# Antibody Fv variants against UPF0225 protein HGA08_02735

Target, UPF0225 protein HGA08_02735 from Actinomycetes: MTDSSPAHTAPHRPEDTDRCPCGSGEQFGRCCGPRLDGTSPAPTAEALMRSRYTAFAVGDSGYLLRSWHPRTRPSTLEPDPRQHWISLQIFGTEAGGLFDQSGVVEFRATYRFEGRRGVLAECSRFARVNGDWFYVDGDIET

Starting Fv, with heavy (H:) and light (L:) chains each numbered sequentially: VH: EVTLKESGPALVKPTQTLTLTCTFSGFPGSHLGTRIGWIRQPPGKALEWLANINWNDEKYYNPSLKNRLTISKDTSKNQVVLTMTNMDPVDTATYYCARLTLLGIAVWGQGTMVTVSS VL: DIQMTQSPSSLSASVGDRVTITCLASEDIGYDLAWYQQKPGKAPKLLIYAADILQSGVPSRFSGSGSGTDYTLTISSLQPEDFATYYCQQTYSDLTTFGGGTKVEIK

Predicted structure:
């Protein structure tokens, strides 16, 4: 049974030929798009991090929950419509490669909230479960 | 509460190697997002970043001092160590340990004055 | 590496004055700039990060602006406790750098 939550407020998704919101420099359809639509899972922790940022930017809460590690996943996630993500920058990784079972990605993301600029800096942990990458949790830099 | 404390000699002779230790505490149960580094300030002069070591063991050095500096950490002792070779009187400064984040430096040690003199 | 040019190097001002300090980056650093206040004998204190976000506990008379290469710290009405030296820092690169400082003195 599919979730019948109204999709009439669904986020505006980029065209496949648009530059990906994650800032990789790739087209959406060759970067985060296949992750979000489920046709090609993220192969690395960094790829998952980029896809989750894109999901926040386009308001895809379903993908955010689905890509969240089962042990740490919240029961619901409702993105605040006042929060508009602007950019992502990846600063470093530890493990998280094609053959790793865990990984760490450090990033800075900027957003606008009610007209004011804000910044999230986090060092995020990721883990594979049955071959797929999931977001576990992270330490927010203050 | 995150704290940083510098230790090392107050007086070093020219040509000697300076070794400074930063002891830190109060971080969350993991070292994720932790960057510990060193900044110096000669009396009456500007701040100068020297080096830092990141949570993933990547090390970065001020290019103008790169051949004189070595930074390392010992996570079992909660310490970061800086060595600076071939000290000269112009290196006389207050040396600060700091926690560097992607957003800036909210946590500084109190600083330790190092005088380079015969 | 990224050079930070801060101006003026010093200024004299009276209590109540509006003070403006500028910082110029040698390349585009976006919003990745911090401002510090330092009083004699003390470690610097973070005032502003990400170019324009005020650190917790910092008075609202302090504000930051700018992006790209040009940045400004403004003190809207100078108070006696604001006489200090101010530094900018680019946080864009792992090879972080500081400006040369601006000493704000009593006129």
């Amino acid at each position: 049974m599919t979730d019948s939550s109204p999709a009439h407020t669904a986020p505006h998704r980029p065209e496949d030929t648009d530059r990906c919101p994650c800032g990789s420099g790739e087209q959406f359809g060759r970067c985060c798009g296949p992750r979000l639509d489920g046709t090609s899972p993220a192969p690395t922790a960094e790829a998952l991090m980029r896809s989750r940022y894109t999901a926040f930017a386009v308001g895809d809460s379903g993908y955010l929950l689905r890509s969240w590690h089962p042990r740490t996943r919240p029961s619901t996630l409702e993105p605040d419509p006042r929060q508009h993500w602007i950019s992502l920058q990846i600063f470093g990784t530890e493990a998280g490669g094609l053959f790793d079972q865990s990984g760490v990605v450090e990033f800075r993301a900027t957003y606008r909230f009610e007209g004011r600029r804000g910044v999230l800096a986090e060092c995020s942990r990721f883990a594979r479960v049955n071959g797929d990458w999931f977001y576990v949790d992270g330490d927010i830099e203050t | 509460e995150v704290t940083l404390k510098e230790s090392g000699p107050a007086l070093v002779k020219p040509t000697q190697t300076l070794t400074l230790t930063c002891t830190f505490s109060g971080f969350p149960g993991s070292h994720l997002g932790t960057r510990i580094g060193w900044i110096r300030q000669p009396p009456g002069k500007a701040l100068e970043w020297l080096a830092n070591i990141n949570w993933n063991d990547e090390k970065y050095y001020n290019p103008s001092l790169k051949n004189r500096l070595t930074i390392s950490k010992d996570t079992s002792k909660n310490q970061v160590v800086l060595t600076m070779t071939n000290m000269d009187p112009v290196d006389t400064a207050t040396y600060y340990c700091a926690r560097l984040t992607l957003l800036g430096i909210a946590v500084w040690g109190q600083g330790t004055m190092v005088t380079v003199s015969s | 590496d990224i050079q930070m040019t801060q101006s003026p190097s010093s200024l004299s001002a009276s209590v109540g004055d509006r003070v403006t300090i500028t910082c110029l980056a040698s390349e585009d650093i976006g919003y990745d700039l911090a401002w510090y206040q330092q009083k004699p004998g003390k470690a610097p204190k973070l005032l502003i990060y990400a170019a324009d976000i005020l650190q917790s506990g910092v008075p609202s008379r302090f504000s930051g602006s700018g992006s790209g290469t040009d940045y400004t710290l403004t003190i809207s009405s100078l108070q006696p406790e604001d006489f200090a030296t101010y530094y900018c820092q680019q946080t864009y690169s792992d090879l972080t750098t500081f400006g040369g400082g601006t000493k704000v003195e009593i006129k």

All structures and binding effects here come from computation rather than measurement.

## H:Leu103Lys + L:Tyr31Asn + L:Ala50Gly + L:Asp52Glu

In the starting template, H:Leu103 rests on target Val119 and Ala121 (target residues carry no prefix). L:Tyr31, L:Ala50 and L:Asp52 engage Arg117 through packing, a backbone hydrogen bond and a salt bridge, respectively. These replacements probably leave the modelled binder holding the target far less tightly. No reliable pose emerges, and the individual effects cannot be separated.

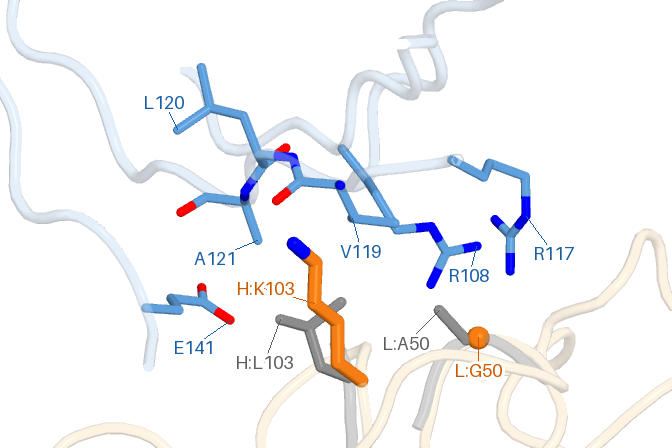
H:Leu103Lys and L:Ala50Gly overlaid on the template pose, with old side chains gray, new ones orange, and target residues, including Arg117, Val119 and Ala121, blue. Here and below, any dashes link polar atoms that lie close in one sampled model; the description keeps to bonds found in a majority of the models.

## H:Leu103Gln

Glutamine replaces the leucine lying against Val119 and Ala121. For this variant, predicted association is strongly disfavored relative to the template. Its placement is uncertain, but a polar amide likely suits this nonpolar patch poorly.

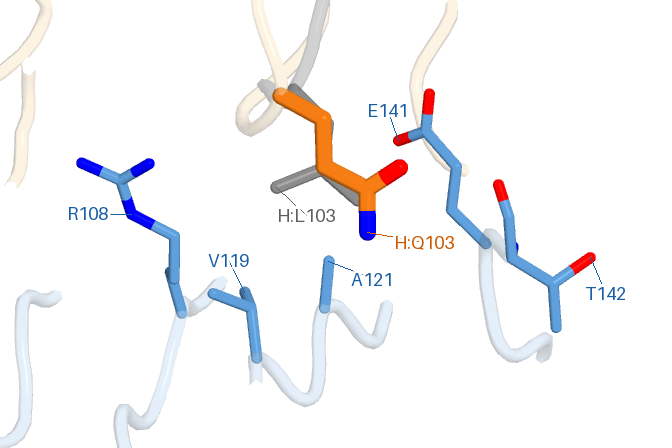
H:Leu103Gln with target Arg108, Val119, Ala121 and Glu141.

## L:Tyr31Asn

This replacement removes a ring that lies against Arg117. It is expected to lower affinity sharply. No dependable complex is obtained; asparagine may offer the arginine neither a broad surface nor a complementary charge.

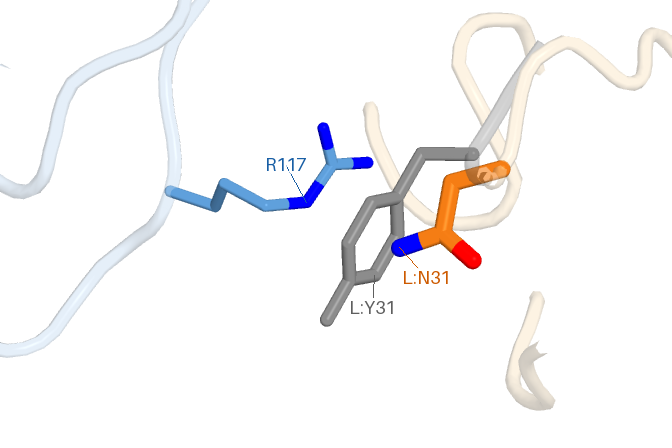
L:Tyr31Asn overlaid on the template pose beside target Arg117.

## H:Leu32Asp

H:Leu32 nestles against Val104, Cys123 and Arg125. With aspartate there, the binder is predicted to underperform the template by a wide margin. Its contacts are unresolved, but burying a charge beside valine and cysteine plausibly costs more than Arg125 can repay.

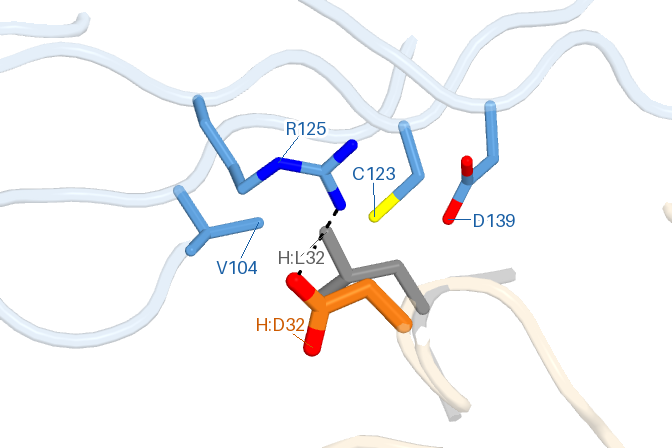
H:Leu32Asp with target Val104, Cys123 and Arg125.

## H:Leu102Asn + L:Tyr92Ile

H:Leu102 contacts Phe91, Glu106, Ala121 and Glu141, with backbone hydrogen bonds to Arg108 and Glu141; L:Tyr92 grazes Gln89 and Phe91. The pair probably leaves binding much weaker, as computed. No trustworthy pose results. Lost hydrophobic packing at H:102 is a plausible cause, though neither replacement is isolated.

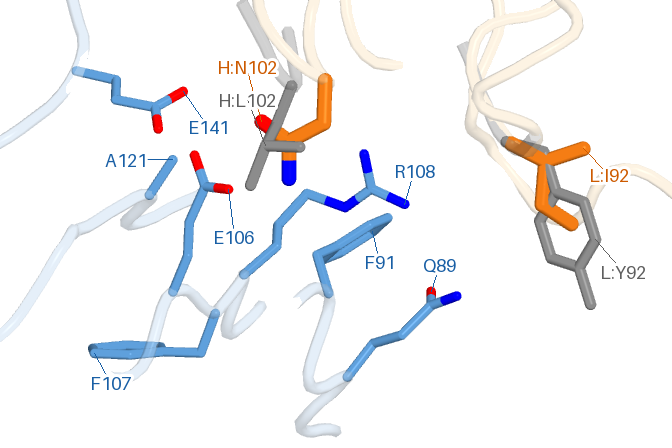
H:Leu102Asn + L:Tyr92Ile overlaid on the template pose near target Gln89, Phe91 and Ala121.

## H:Asn56Lys + H:Leu102Ile + H:Gly104Ala + L:Tyr31Glu

H:Asn56 skims Thr93 and Glu94, H:Leu102 occupies the Phe91–Ala121 patch, H:Gly104 lacks steady contact, and L:Tyr31 meets Arg117. For this variant, predicted association is on par with the template, which is retained.

H:Lys56 hydrogen-bonds to the Thr93 backbone and leans on Glu94. H:Ile102 keeps only Phe91 and Ala121, L:Glu31 scarcely reaches Arg117, and H:Trp55 loses Glu106. Gains and losses may cancel.

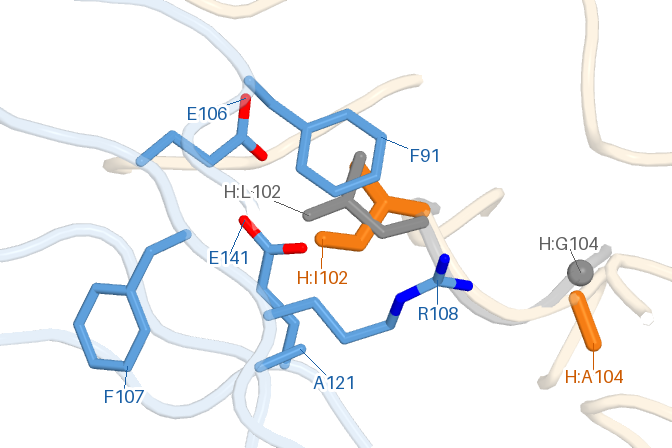
H:Leu102Ile and H:Gly104Ala with target Phe91, Glu106 and Ala121.

## H:Gly33Lys + H:Trp55Tyr + L:Ile53Tyr + L:Thr91Lys

H:Trp55 covers Gly92–Glu94, Val104, Glu106 and Cys123 and hydrogen-bonds to Glu106. L:Ile53 contacts Gly118 and Val119. H:Gly33 brushes Glu106, Cys123 and Glu141, while L:Thr91 grazes Arg108. The replacements are expected to lower affinity greatly. Without a reliable pose, crowding by larger side chains and loss of the broad indole remain conjectures.

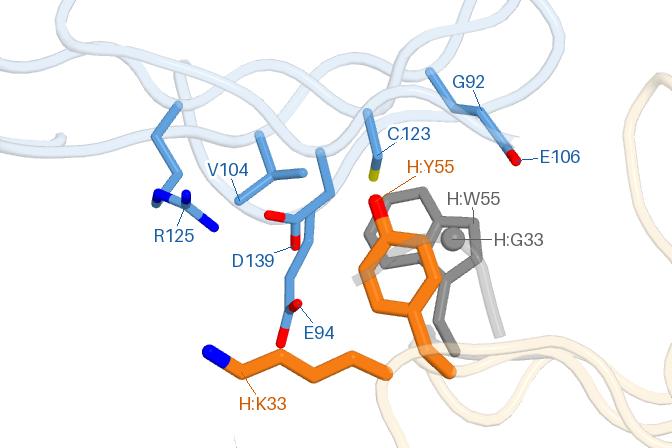
H:Trp55Tyr and H:Gly33Lys overlaid on the template pose near target Glu94, Val104, Glu106 and Cys123.

## L:Ala50Glu

L:Ala50 makes only a backbone hydrogen bond to Arg117. With glutamate there, the binder is predicted to outperform the template, and takes its place.

L:Glu50 keeps that bond, forms salt bridges with Arg108 and Arg117, and contacts Val119. H:Leu103 gains Thr142, while H:Leu102 loses its backbone bond to Arg108. Charge complementarity with the arginines likely explains the improvement.

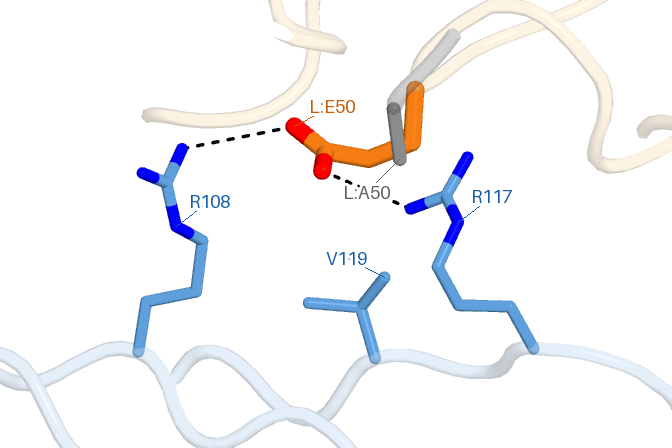
L:Ala50Glu with target Arg108, Arg117 and Val119.

## H:Gly29Leu + H:His31Asp + H:Leu102Ile + L:Asp94His

H:Gly29 and L:Asp94 lack steady contacts, H:His31 grazes Asp139, and H:Leu102 sits against Phe91, Glu106, Ala121 and Glu141. These replacements probably leave the modelled binder holding the target more tightly, and all are carried forward.

L:His94 rests on Phe91 and hydrogen-bonds to its backbone. H:Ile102 exchanges Glu141 for packing and a backbone bond with Arg108. H:Asn56 bonds to the Thr93 backbone and H:Arg99 pairs with Glu141, although L:Glu50 loses its Arg117 salt bridge. Closer engagement of Phe91 and Arg108 may underlie the joint gain.

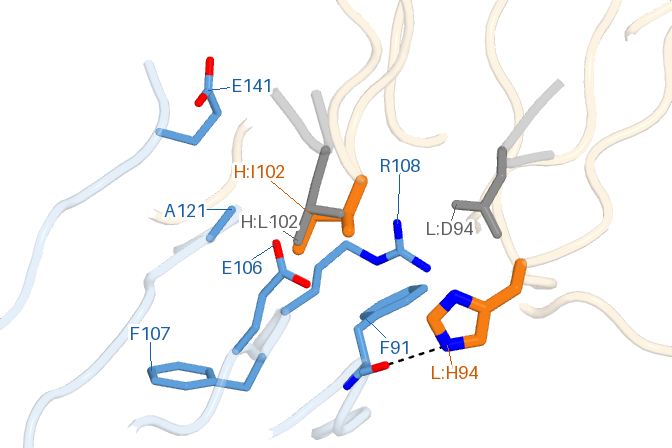
H:Leu102Ile and L:Asp94His with target Phe91, Glu106, Arg108 and Ala121.

## H:Leu32Ile + H:Ile102Thr + L:Thr91Asn + L:Tyr92Leu

H:Leu32 covers Val104, Cys123 and Arg125, and H:Ile102 spans Phe91, Glu106, Arg108 and Ala121. L:Thr91 and L:Tyr92 make backbone hydrogen bonds to Arg108 and Gln89, respectively. For this variant, computed association is heavily disfavored relative to the template.

H:Ile32 preserves its contacts, but packing by H:Thr102 shrinks to Phe91. Both light-chain bonds disappear, as do those from H:Trp55 and H:Asn56. The penalty probably reflects this widespread loosening.

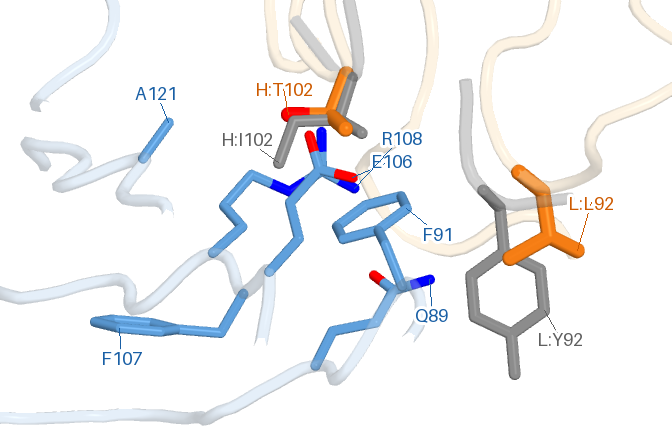
H:Ile102Thr and L:Tyr92Leu with target Gln89, Phe91, Arg108 and Ala121.

## H:Asp31Ser + L:Tyr31Glu + L:Glu50Ala + L:His94Asn

H:Asp31 has no steady partner, L:Tyr31 meets Arg117, L:Glu50 pairs with Arg108, and L:His94 holds Phe91. The replacements are expected to lower affinity, so the template stands.

L:Glu31 still lies against Arg117, but L:Ala50 cannot form the salt bridge, L:Asn94 only skims Phe91, and L:Thr91 loses its Arg108 bond. Reduced contact with Arg108 and Phe91 is the likely cost.

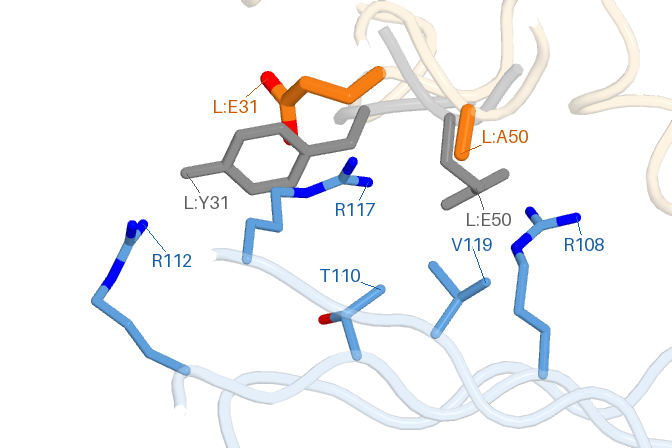
L:Glu50Ala and L:Tyr31Glu with target Arg108, Arg117 and Val119.

## L:Tyr92Thr + L:His94Trp

L:Tyr92 and L:His94 engage Gln89 and Phe91, respectively, each through packing and a hydrogen bond. With both replaced, the binder is predicted to fall far short of the template.

L:Thr92 keeps only the bond and L:Trp94 only the packing. H:Arg35 loses its Glu106 salt bridge and H:Trp55 leaves Val104, despite gains elsewhere, including a restored L:Glu50–Arg117 bridge. The altered side-chain sizes may shift how the Fv sits.

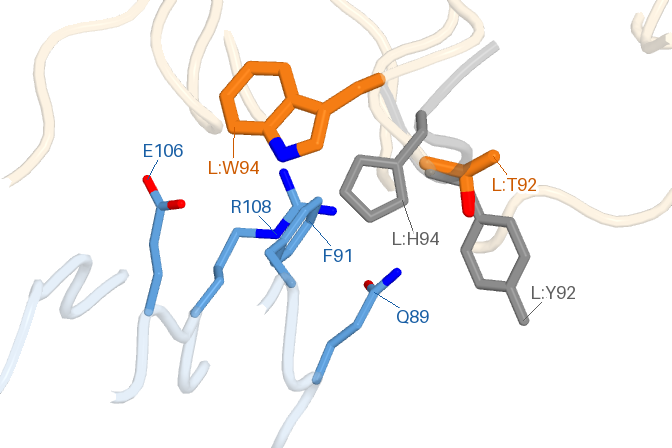
L:Tyr92Thr + L:His94Trp with target Gln89, Phe91 and Glu106.

## L:Asp32Gly + L:Tyr92Phe

L:Asp32 lies against Arg108 in a salt bridge, and L:Tyr92 engages Gln89. The pair probably leaves binding far tighter, as computed, and this variant becomes the template.

L:Phe92 preserves the Gln89 contacts, while L:Gly32 hardly reaches Arg108. L:Tyr31 gains Thr110, and L:Glu50 again bridges both arginines. Removing aspartate may relieve crowding of acidic groups around Arg108, but neither replacement is isolated, and the contacts do not explain so large a gain.

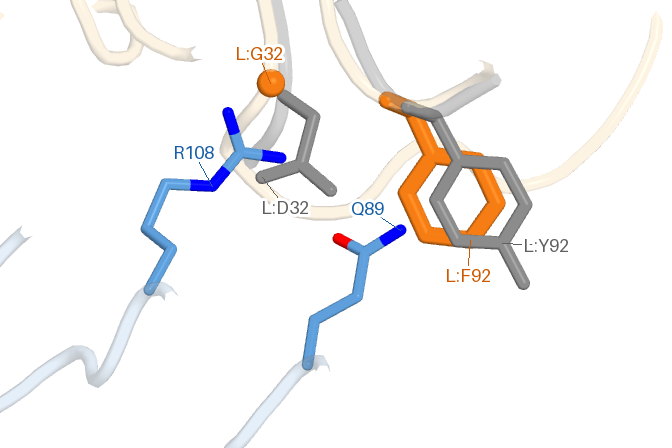
L:Asp32Gly + L:Tyr92Phe with target Gln89 and Arg108.

## H:Arg99Tyr + L:Ala51Gly + L:Asp52Gly + L:Phe92His

H:Arg99 grazes Glu141, L:Ala51 skims Arg117, L:Asp52 forms a salt bridge with Arg117, and L:Phe92 engages Gln89. For this variant, predicted association is strongly disfavored relative to the template.

Arg117 loses its bridges to both L:52 and L:Glu50, L:His92 retains only the backbone bond, and neither H:Tyr99 nor H:Thr101 holds Glu141. Lost charge pairing and a more flexible, glycine-rich loop may contribute.

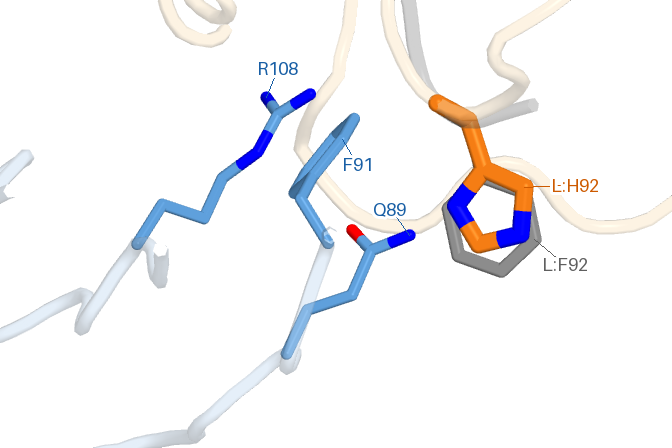
L:Phe92His with target Gln89, Phe91 and Arg108.

## Final design and target preferences

The best design carries H:Gly29Leu + H:His31Asp + H:Leu102Ile + L:Asp32Gly + L:Ala50Glu + L:Tyr92Phe + L:Asp94His. It is predicted to bind far better than the start, through a confidently modelled interface.

Final sequence: VH: EVTLKESGPALVKPTQTLTLTCTFSGFPLSDLGTRIGWIRQPPGKALEWLANINWNDEKYYNPSLKNRLTISKDTSKNQVVLTMTNMDPVDTATYYCARLTILGIAVWGQGTMVTVSS VL: DIQMTQSPSSLSASVGDRVTITCLASEDIGYGLAWYQQKPGKAPKLLIYEADILQSGVPSRFSGSGSGTDYTLTISSLQPEDFATYYCQQTFSHLTTFGGGTKVEIK

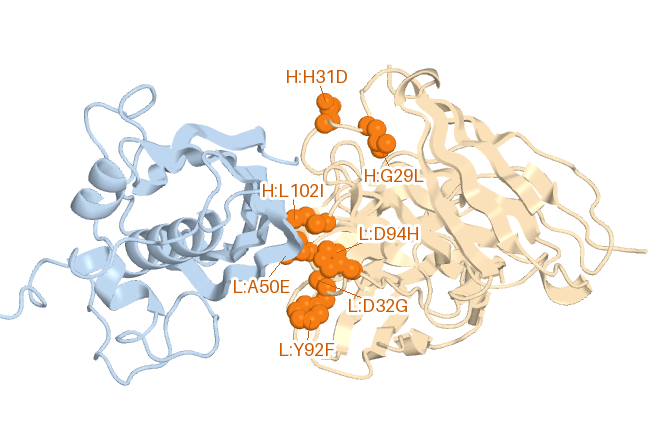
The final complex, with the target pale blue, the binder pale orange and side chains differing from the start as orange spheres.

The predictions favor nonpolar side chains across the target's strands: leucine at H:32 against Val104 and Cys123, isoleucine or leucine at H:102 against Phe91 and Ala121, and leucine at H:103 against Val119 and Ala121. Alongside them, H:Trp55 supplies broad packing and shares Glu106 with H:Arg35.

They also favor well-placed acids, L:Glu50 and L:Asp52, facing the Arg108–Arg117 patch, with L:Tyr31 alongside; a further acid at L:32 appears dispensable. Phenylalanine at L:92 and histidine at L:94 suit Gln89 and Phe91, though that evidence comes from combined replacements.

The clearest choices to avoid are aspartate at H:32, glutamine at H:103 and asparagine at L:31. Less directly, the predictions argue against polar residues at H:102, nonaromatic residues at L:92, and removing the acids that pair with Arg117.